# Designing a minibinder against the bacterial flagellar protein FliJ

Target sequence: MLFIQLKDSKEIQKSLISDREVNIRYIEKVIRVYEAIDQFYSRYSCPTKRDIDLAEINRKMIREWKSNLDVARKRLAQAEREYNNKYGESRGGFDGNLAIKWSEEQ

Starting binder sequence: DEDDDEEDEKTVEELRAIAQSKEPPPIKIVKAAMRLILRLLREDDEDNDDELVETATLFAPLMAMSDEKGEPETVLEVHERLPRGIFRYQKKLQ

A model of the two together, with the target as the first chain:
């Protein structure tokens, strides 16, 4: 019973990290789509007013999705810190050389 | 059934032909291209990035086309529907 609960908690946290990584890859793809569209608009020599309006909407989408990417990256970093705080200290011997290196640099 | 894969290839072929033509595309090709982009986005498959970028690049002129015979509201609907589909799926990932 207790053993099963400990495994489930660690696996739940790993699943959260994986979900946040999937989300980041999706947002990166979304940005690539809007950037491909932006490259087309950037080549216009004589855009109509409608073309200008659509290009501005597209650039707004790029800015908003880049902001979403920053938020998603911060959430992943937080989830990774929480994982390492809870389970990484139990692995202190696993990264003993890295821990020594880090304290020497500070 | 493998009909979806054949439709995808037909959609890309039609987009390429339209890119070489000066005629505005039929609305159902625009909708099919949008559905393809959304499908490629939703696949967690890094191997489809080239196809995704090519499809989006071919799609961009369709979004920008002013078509005196077409329906500008239909083009705007696609511009609104694509961001809506992108947003809805991102919410599912959270």
């Amino acid at each position: 019973m207790l053993f099963i609960q400990l495994k489930d908690s660690k696996e739940i946290q790993k699943s959260l990290i994986s979900d946040r990584e999937v989300n980041i890859r999706y947002i990166e793809k979304v940005i690539r789509v809007y950037e491909a569209i932006d490259q087309f608009y950037s080549r216009y020599s004589c855009p109509t007013k409608r073309d200008i309006d659509l290009a501005e909407i597209n650039r707004k989408m790029i800015r908003e999705w880049k902001s979403n990417l920053d938020v998603a990256r911060k959430r992943l970093a937080q989830a990774e810190r929480e994982y390492n705080n809870k389970y990484g200290e139990s692995r202190g011997g696993f990264d003993g050389n890295l821990a020594i290196k880090w304290s020497e640099e500070q | 059934d493998e009909d979806d894969d054949e439709e995808d290839e037909k959609t890309v072929e039609e987009l390429r032909a339209i890119a070489q033509s000066k005629e505005p595309p039929p609305i159902k090709i625009v909708k099919a291209a949008m559905r393809l982009i959304l499908r490629l986005l939703r696949e967690d498959d890094e191997d489809n990035d080239d196809e995704l970028v090519e499809t989006a690049t071919l799609f961009a002129p369709l979004m920008a086309m002013s078509d005196e015979k077409g329906e500008p509201e239909t083009v705007l609907e696609v511009h609104e529907r694509l961001p809506r589909g992108i947003f809805r799926y991102q919410k599912k990932l959270q």

Every structure and effect described here comes from comparing computed models, not from measurement.

## 1. I86Y+L93A

The starting binder is the first baseline. In its helix 4, I86 packs against target V30, Y34 and W65 and makes a backbone hydrogen bond with target Y26, while L93 rests on target V22, N23 and Y26. Does predicted binding go down with I86Y+L93A?

Prediction: Yes, it falls sharply, and the variant is dropped. The binder shifts, Y86 touches only target Y26, and A93 has no steady partner. A bulkier ring at 86 and a shorter side chain at 93 could each upset the packing.

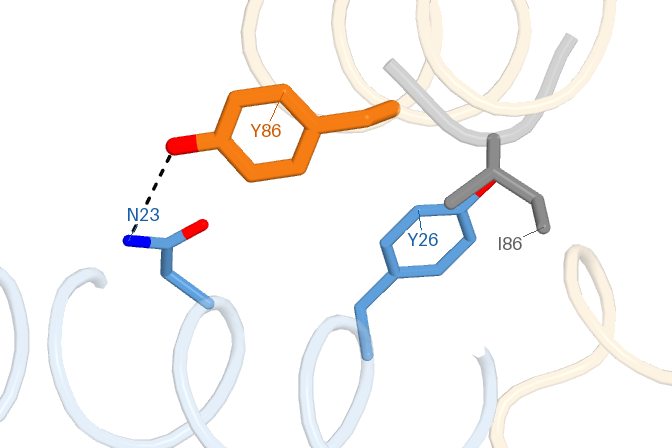
I86Y near target N23 and Y26 in superimposed designs, with the old side chain gray, the new one orange and target residues blue. Throughout, dashed lines are the polar contacts of just the one model drawn; a bond that most other predictions lack is treated as absent in the text.

## 2. A56F

Binder A56, in helix 3, lies against target V33. Does A56F do anything to modelled binding?

Prediction: Yes, it weakens it greatly, so alanine stays. The binder no longer finds a reliable placement. A phenyl ring probably needs more room than this spot offers.

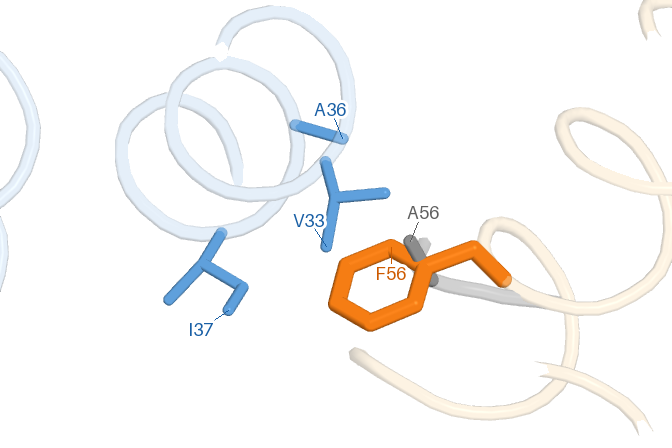
A56F with target V33, A36 and I37.

## 3. Q94N

Q94, the binder's last residue, only grazes target R75. Is the Q94N variant expected to hold on as well as before?

Prediction: Probably not, though the loss is uncertain, and the baseline stands. N94 gains a hydrogen bond to target N23, so the contacts do not explain a decline.

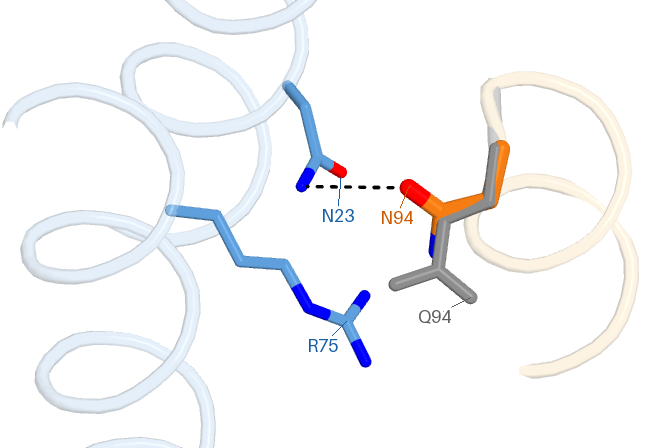
Q94N with target N23 and R75.

## 4. Y89I+L93N

In binder helix 4, Y89 and L93 both pack against target Y26, and L93 also reaches target V22 and N23. Does Y89I+L93N lower predicted binding?

Prediction: Yes, by a lot, and neither replacement is kept. No dependable binding arrangement emerges. Removing a ring and making its neighbor polar may strip too much cover from target Y26, though the two effects cannot be separated.

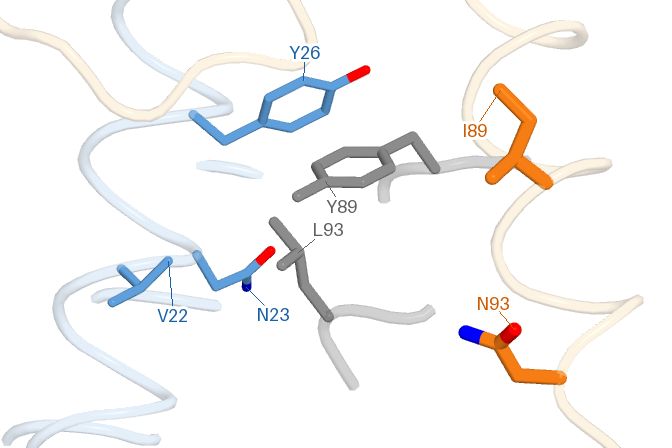
Y89I+L93N, overlaid on the baseline's pose, with target V22, N23 and Y26.

## 5. Q90K

Binder Q90, in helix 4, hydrogen-bonds to target N23 and lies against target Y26 and W65. Does Q90K affect computed binding at all?

Prediction: Yes, it weakens it severely, so glutamine stays. The binder's position becomes uncertain. A neutral amide, able to donate and accept hydrogen bonds, likely suits this partly enclosed site better than lysine's charged tip.

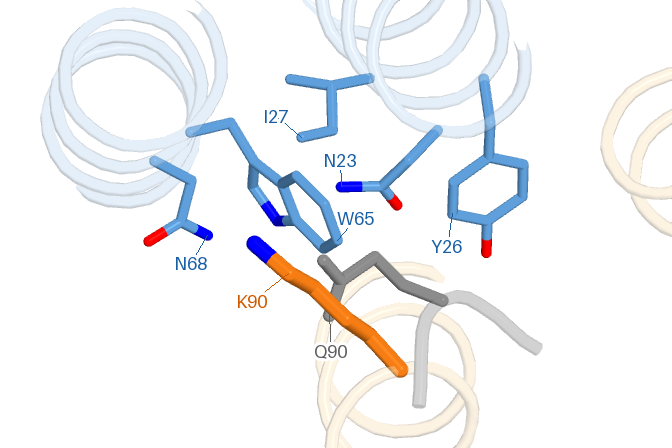
Q90K with target N23, Y26, I27, W65 and N68.

## 6. E43D+N48Q

In the loop after binder helix 2, E43 makes a backbone hydrogen bond with target K29, and N48 hydrogen-bonds to the same lysine. Does the modelled E43D+N48Q variant grip as well as before?

Prediction: No, it holds on far less well and is discarded. D43 keeps its bond, but Q48 has no lasting contact. Another backbone bond to target K29 passes from binder D45 to L41, and binder I37 leaves target V33. Even with the chemistry conserved, side-chain length seems to matter in this loop.

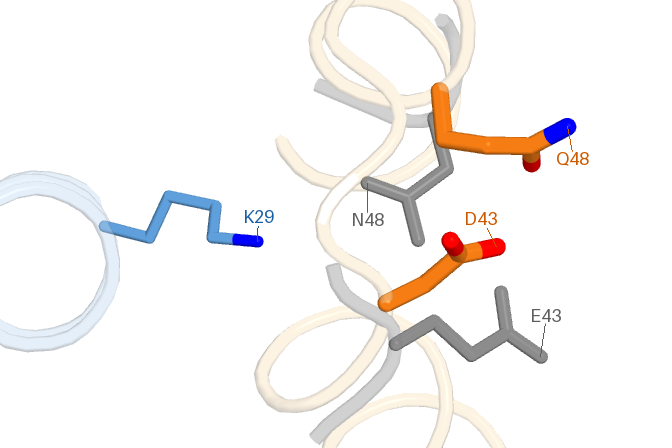
E43D+N48Q with target K29.

## 7. Y89L

The ring of binder Y89 lies against target Y26. Does predicted binding drop with Y89L alone?

Prediction: Yes, it drops, so tyrosine stays. L89 still touches target Y26, but a broad aromatic face probably covers that ring better than an aliphatic side chain does.

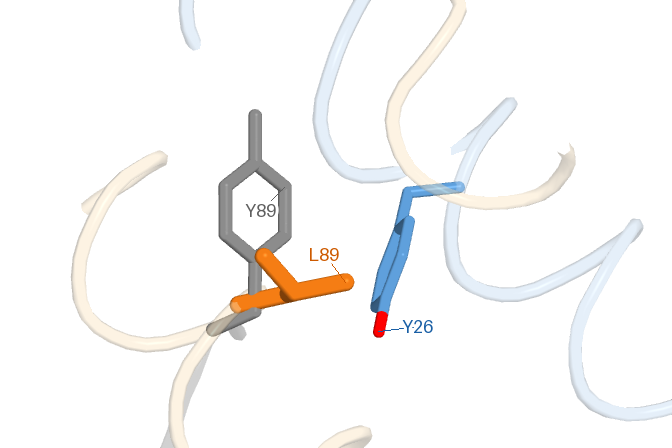
Y89L with target Y26.

## 8. P61A

Binder P61 sits within helix 3, against target F40. Does P61A make any difference to modelled binding?

Prediction: Yes, it strengthens it, and this variant becomes the baseline. A61 keeps the contact with target F40. Binder F59 now reaches target I37, while binder M63 leaves that residue for target L54 and a backbone hydrogen bond with target R50. Proline lacks the amide hydrogen that a regular helix needs, so alanine may let this stretch settle more favorably.

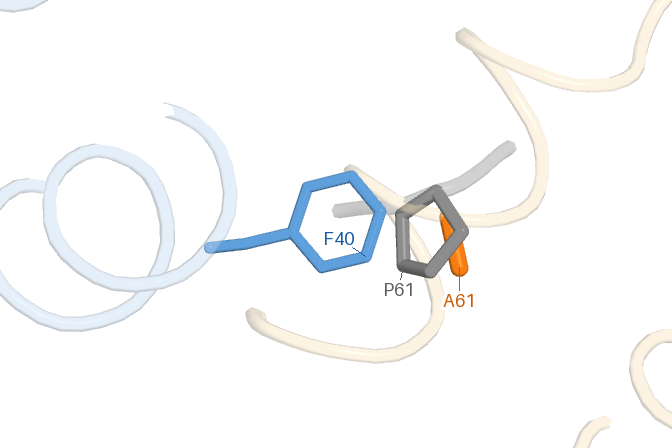
P61A with target F40.

## 9. A61P+L76R

Binder A61 touches target F40, and L76, in helix 4, packs against target L54. Is the A61P+L76R variant predicted to hold on as well as the baseline?

Prediction: No, it holds on less well, so A61 and L76 remain. P61 still meets target F40, but R76 finds no steady partner. Binder F59 loses target I37, and binder M63 loses its bond to target R50. This looks like the previous gain being undone, though a charge beside the target's leucine may also contribute.

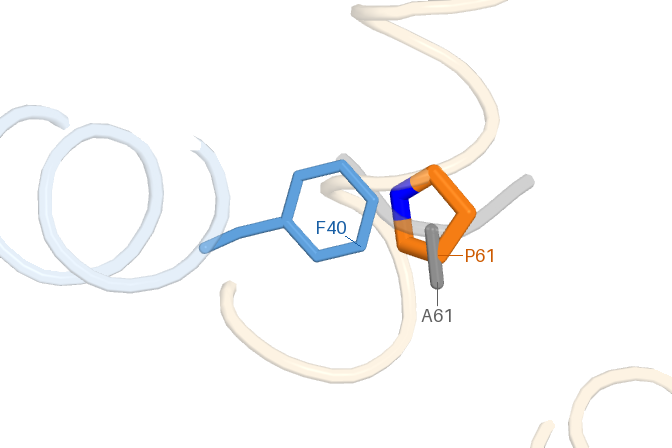
A61P with target F40.

## 10. D45W+M63S

Binder loop residue D45 only brushes target K29. M63, in helix 3, packs against target L54 and bonds to target R50 through the backbone. Does computed binding decline with D45W+M63S?

Prediction: No, it stays about level, and the baseline is unchanged. W45 makes no consistent contact. S63 loses the packing but keeps the backbone bond, and binder A60 gains one with target Y41. Neither original side chain appears essential.

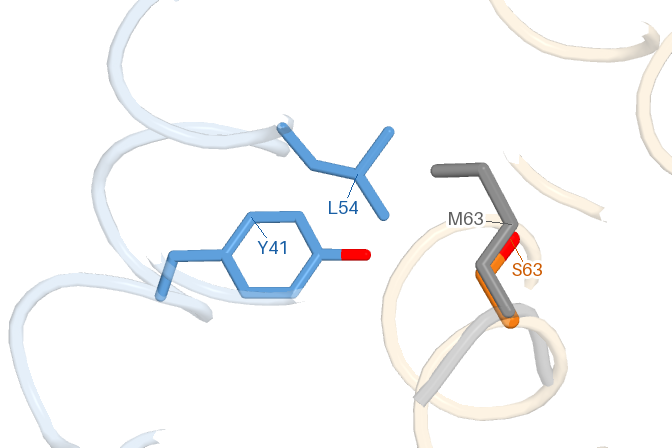
M63S with target Y41 and L54.

## 11. L93D

In the baseline, binder L93 rests on target V22 and Y26. Does L93D do anything to predicted binding?

Prediction: Yes, it weakens it, so leucine stays. D93 has no stable contact, and the binder shifts, losing backbone bonds to target K29 and R50. This patch seems to need a sizeable hydrophobic side chain, consistent with the earlier variants carrying alanine or asparagine here.

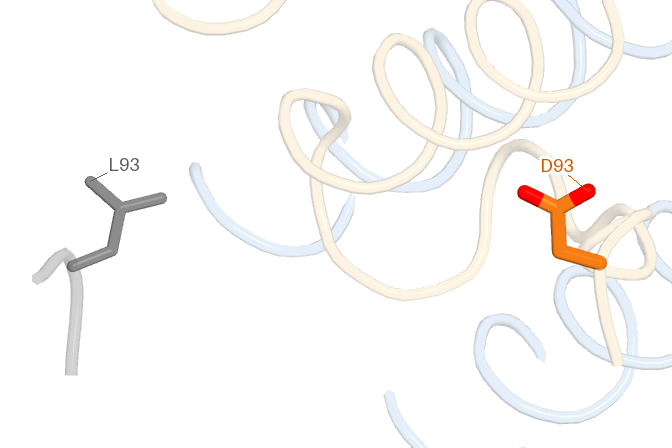
L93D, with the designs superimposed and no target residue near enough to draw.

## 12. M63K+S66V

Binder M63 and nearby loop residue S66 each make a backbone hydrogen bond with target R50, and M63 also touches target L54. Does the M63K+S66V variant hold on as well as before in the model?

Prediction: Yes, about as well, but it is not adopted. K63 merely skims target Y41, and V66 has no steady contact. Binder D67 forms a salt bridge with target R50, which may offset the lost bonds.

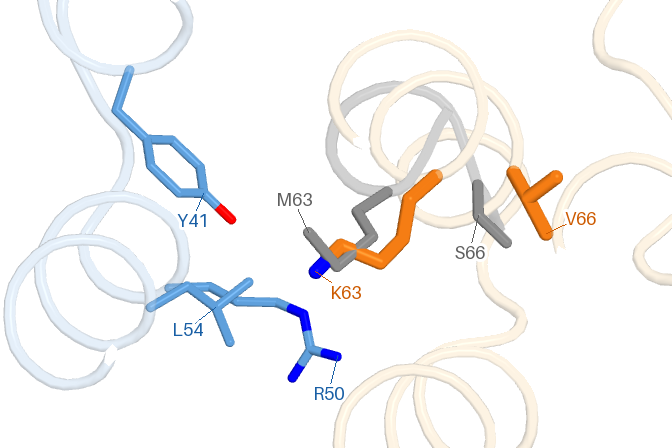
M63K+S66V with target Y41, R50 and L54.

## 13. H79Y+P83N

In binder helix 4, H79 packs against target L54 and I57, and P83 against target M61. Does predicted binding go down with H79Y+P83N?

Prediction: No, it goes up instead, making this the new baseline. Y79 keeps both partners, adds target Y34 and N58, and hydrogen-bonds to the latter. N83 retains target M61 while packing against and hydrogen-bonding to target Y34. Binder M63 and L76 release target L54. The pair seems to match a mixed hydrophobic and polar surface, and removing proline may help the helix, but neither replacement can be credited alone.

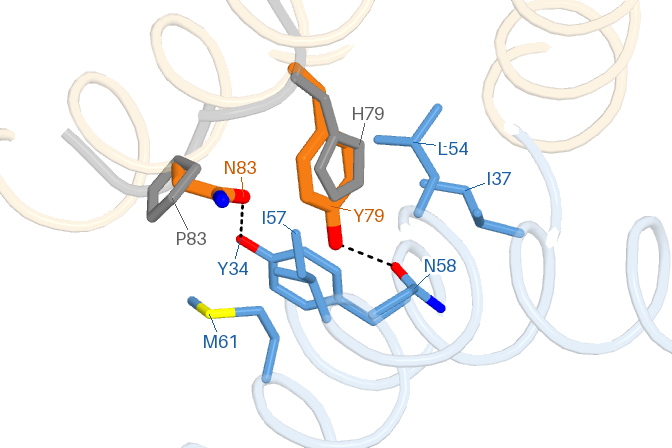
H79Y+P83N with target Y34, I37, L54, I57, N58 and M61.

## 14. A56Y+Q90I

Binder A56 faces target V33, while Q90 lies against target Y26 and W65 and hydrogen-bonds to target N23. Does A56Y+Q90I change modelled binding at all?

Prediction: Yes, it weakens it greatly, and the variant is set aside. Y56 touches target V33 and I37, but binder I37 and L41 both lose target V33. I90 keeps its packing without the hydrogen bond. Crowding at 56, the missing bond at 90, or both could be responsible.

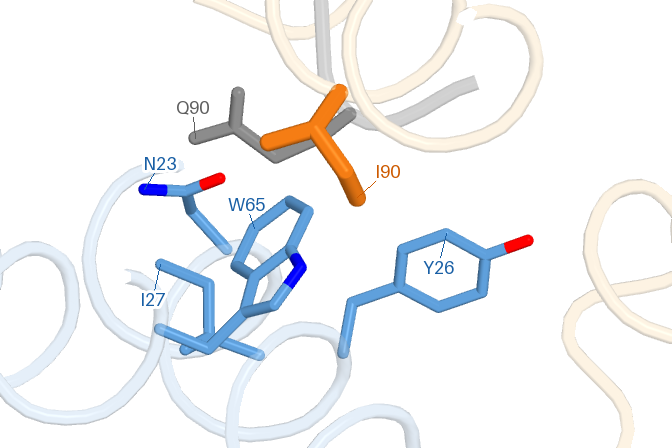
Q90I with target N23, Y26, I27 and W65.

## 15. A56Q

The methyl group of binder A56 meets target V33. Is the A56Q variant expected to grip as well as the baseline?

Prediction: No, it holds on far less well, so alanine remains. The binder takes a different pose, in which Q56 has no regular partner. Glutamine is probably too long, and perhaps too polar, for this snug hydrophobic site.

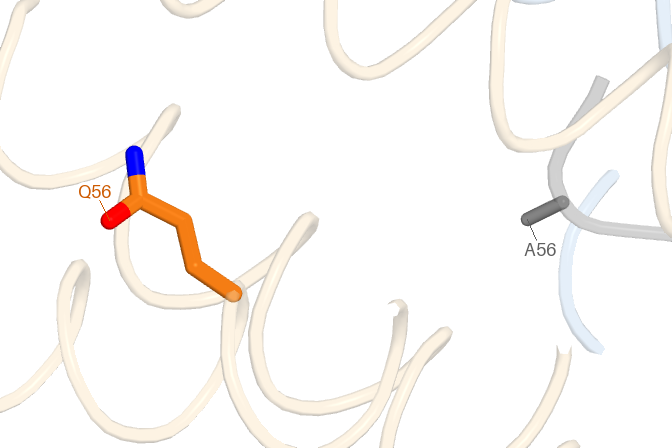
A56Q, with the designs superimposed and no target residue close enough to show.

## 16. V75R

Binder V75, in helix 4, packs against target R50. Does V75R reduce computed binding?

Prediction: No, it stays roughly level, and the baseline stands. The binder's new arginine forms a salt bridge with target D51 but sits near the like charge of target R50, which loses its backbone bonds with binder M63, A64 and S66. Gain and cost may cancel.

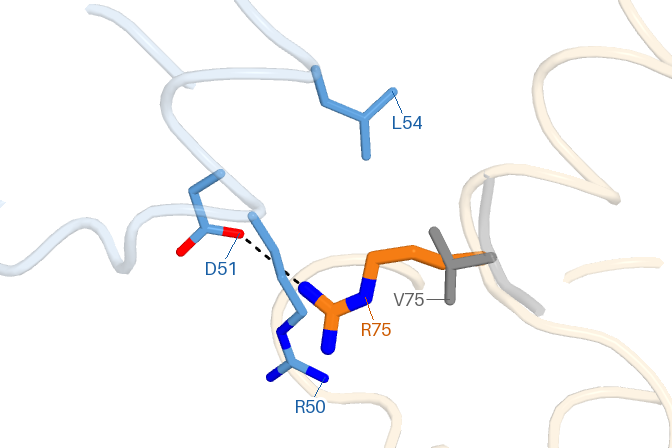
V75R with target R50, D51 and L54.

## 17. A56V

Binder A56 has target V33 as its sole partner. Does A56V do anything to predicted binding?

Prediction: Not really, it is neutral, so alanine is retained. V56 touches target V33, A36 and I37, while binder A60 loses target I37. The site apparently accepts a compact hydrophobic side chain, unlike the larger phenylalanine, tyrosine and glutamine.

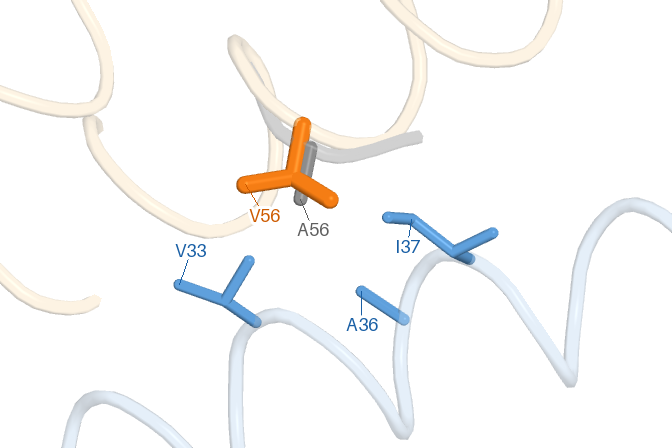
A56V with target V33, A36 and I37.

## 18. D44F

Binder loop residue D44 forms a salt bridge with target R25. Does the modelled D44F variant hold on as well as before?

Prediction: Yes, about equally well, and it is not carried forward. F44 packs against target V22, R25, Y26 and K29. Backbone bonds to target K29 pass from binder L40 and E43 to F44 and E46, and binder D49 forms a salt bridge with that lysine. The new contacts seem to compensate for those lost.

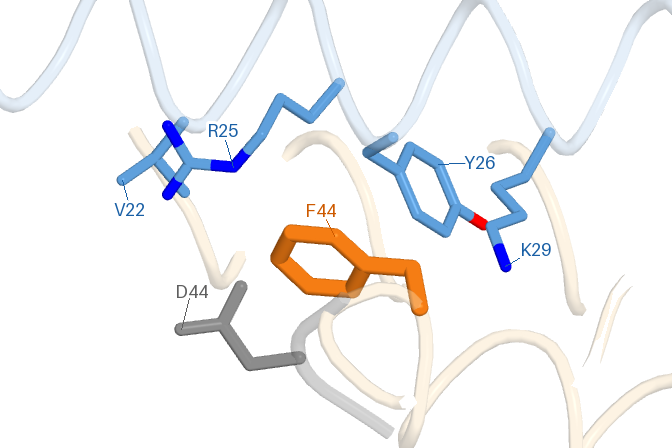
D44F with target V22, R25, Y26 and K29.

## 19. I37M+E68R

Binder I37, in helix 2, touches target V33, and loop residue E68 forms a salt bridge with target R50. Does predicted binding fall with I37M+E68R?

Prediction: No, it stays about level, and the baseline holds. M37 preserves the hydrophobic contact. R68 hydrogen-bonds to target Y44 instead, and binder S66 loses its bond to target R50. The salt bridge appears dispensable in this pairing.

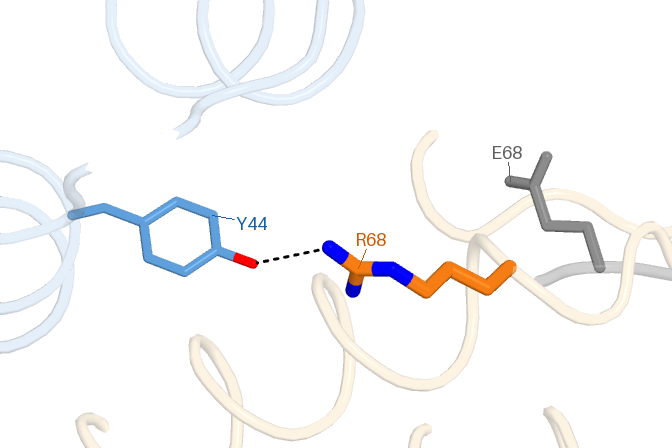
E68R with target Y44, in superimposed designs.

## What the predictions favor

The best design carries P61A+H79Y+P83N. It has a confidently modelled interface and is predicted to bind far better than the starting binder.

Final sequence: DEDDDEEDEKTVEELRAIAQSKEPPPIKIVKAAMRLILRLLREDDEDNDDELVETATLFAALMAMSDEKGEPETVLEVYERLNRGIFRYQKKLQ

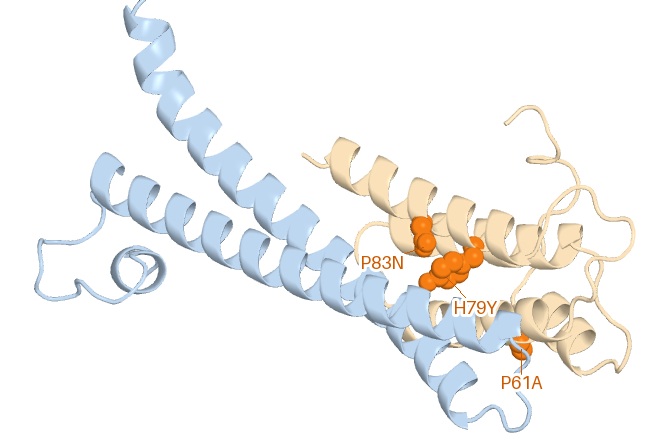
The final complex, with the target pale blue, the binder pale orange and the side chains that differ from the start as orange spheres.

The predictions favor close packing around target Y26, V30 and W65. In binder helix 4, that means isoleucine at 86, an aromatic ring at 89, glutamine at 90 to bond with target N23, and leucine at 93. Further along the target, Y34, L54, I57, N58 and M61 suit binder Y79 and N83 together, which combine packing with hydrogen bonds.

Target V33, I37 and F40 call for hydrophobic partners, with a small one, alanine or valine, at binder position 56 and alanine preferred to proline at 61. Around target K29, the models favor keeping binder E43 and N48 as a pair. Contacts near target R25 and R50 are more interchangeable, and the new salt bridges there bring no clear predicted gain.

The replacements to avoid are those that crowd binder position 56, remove the ring at 89, put a charge at 90 or 93, or restore proline to helix 3.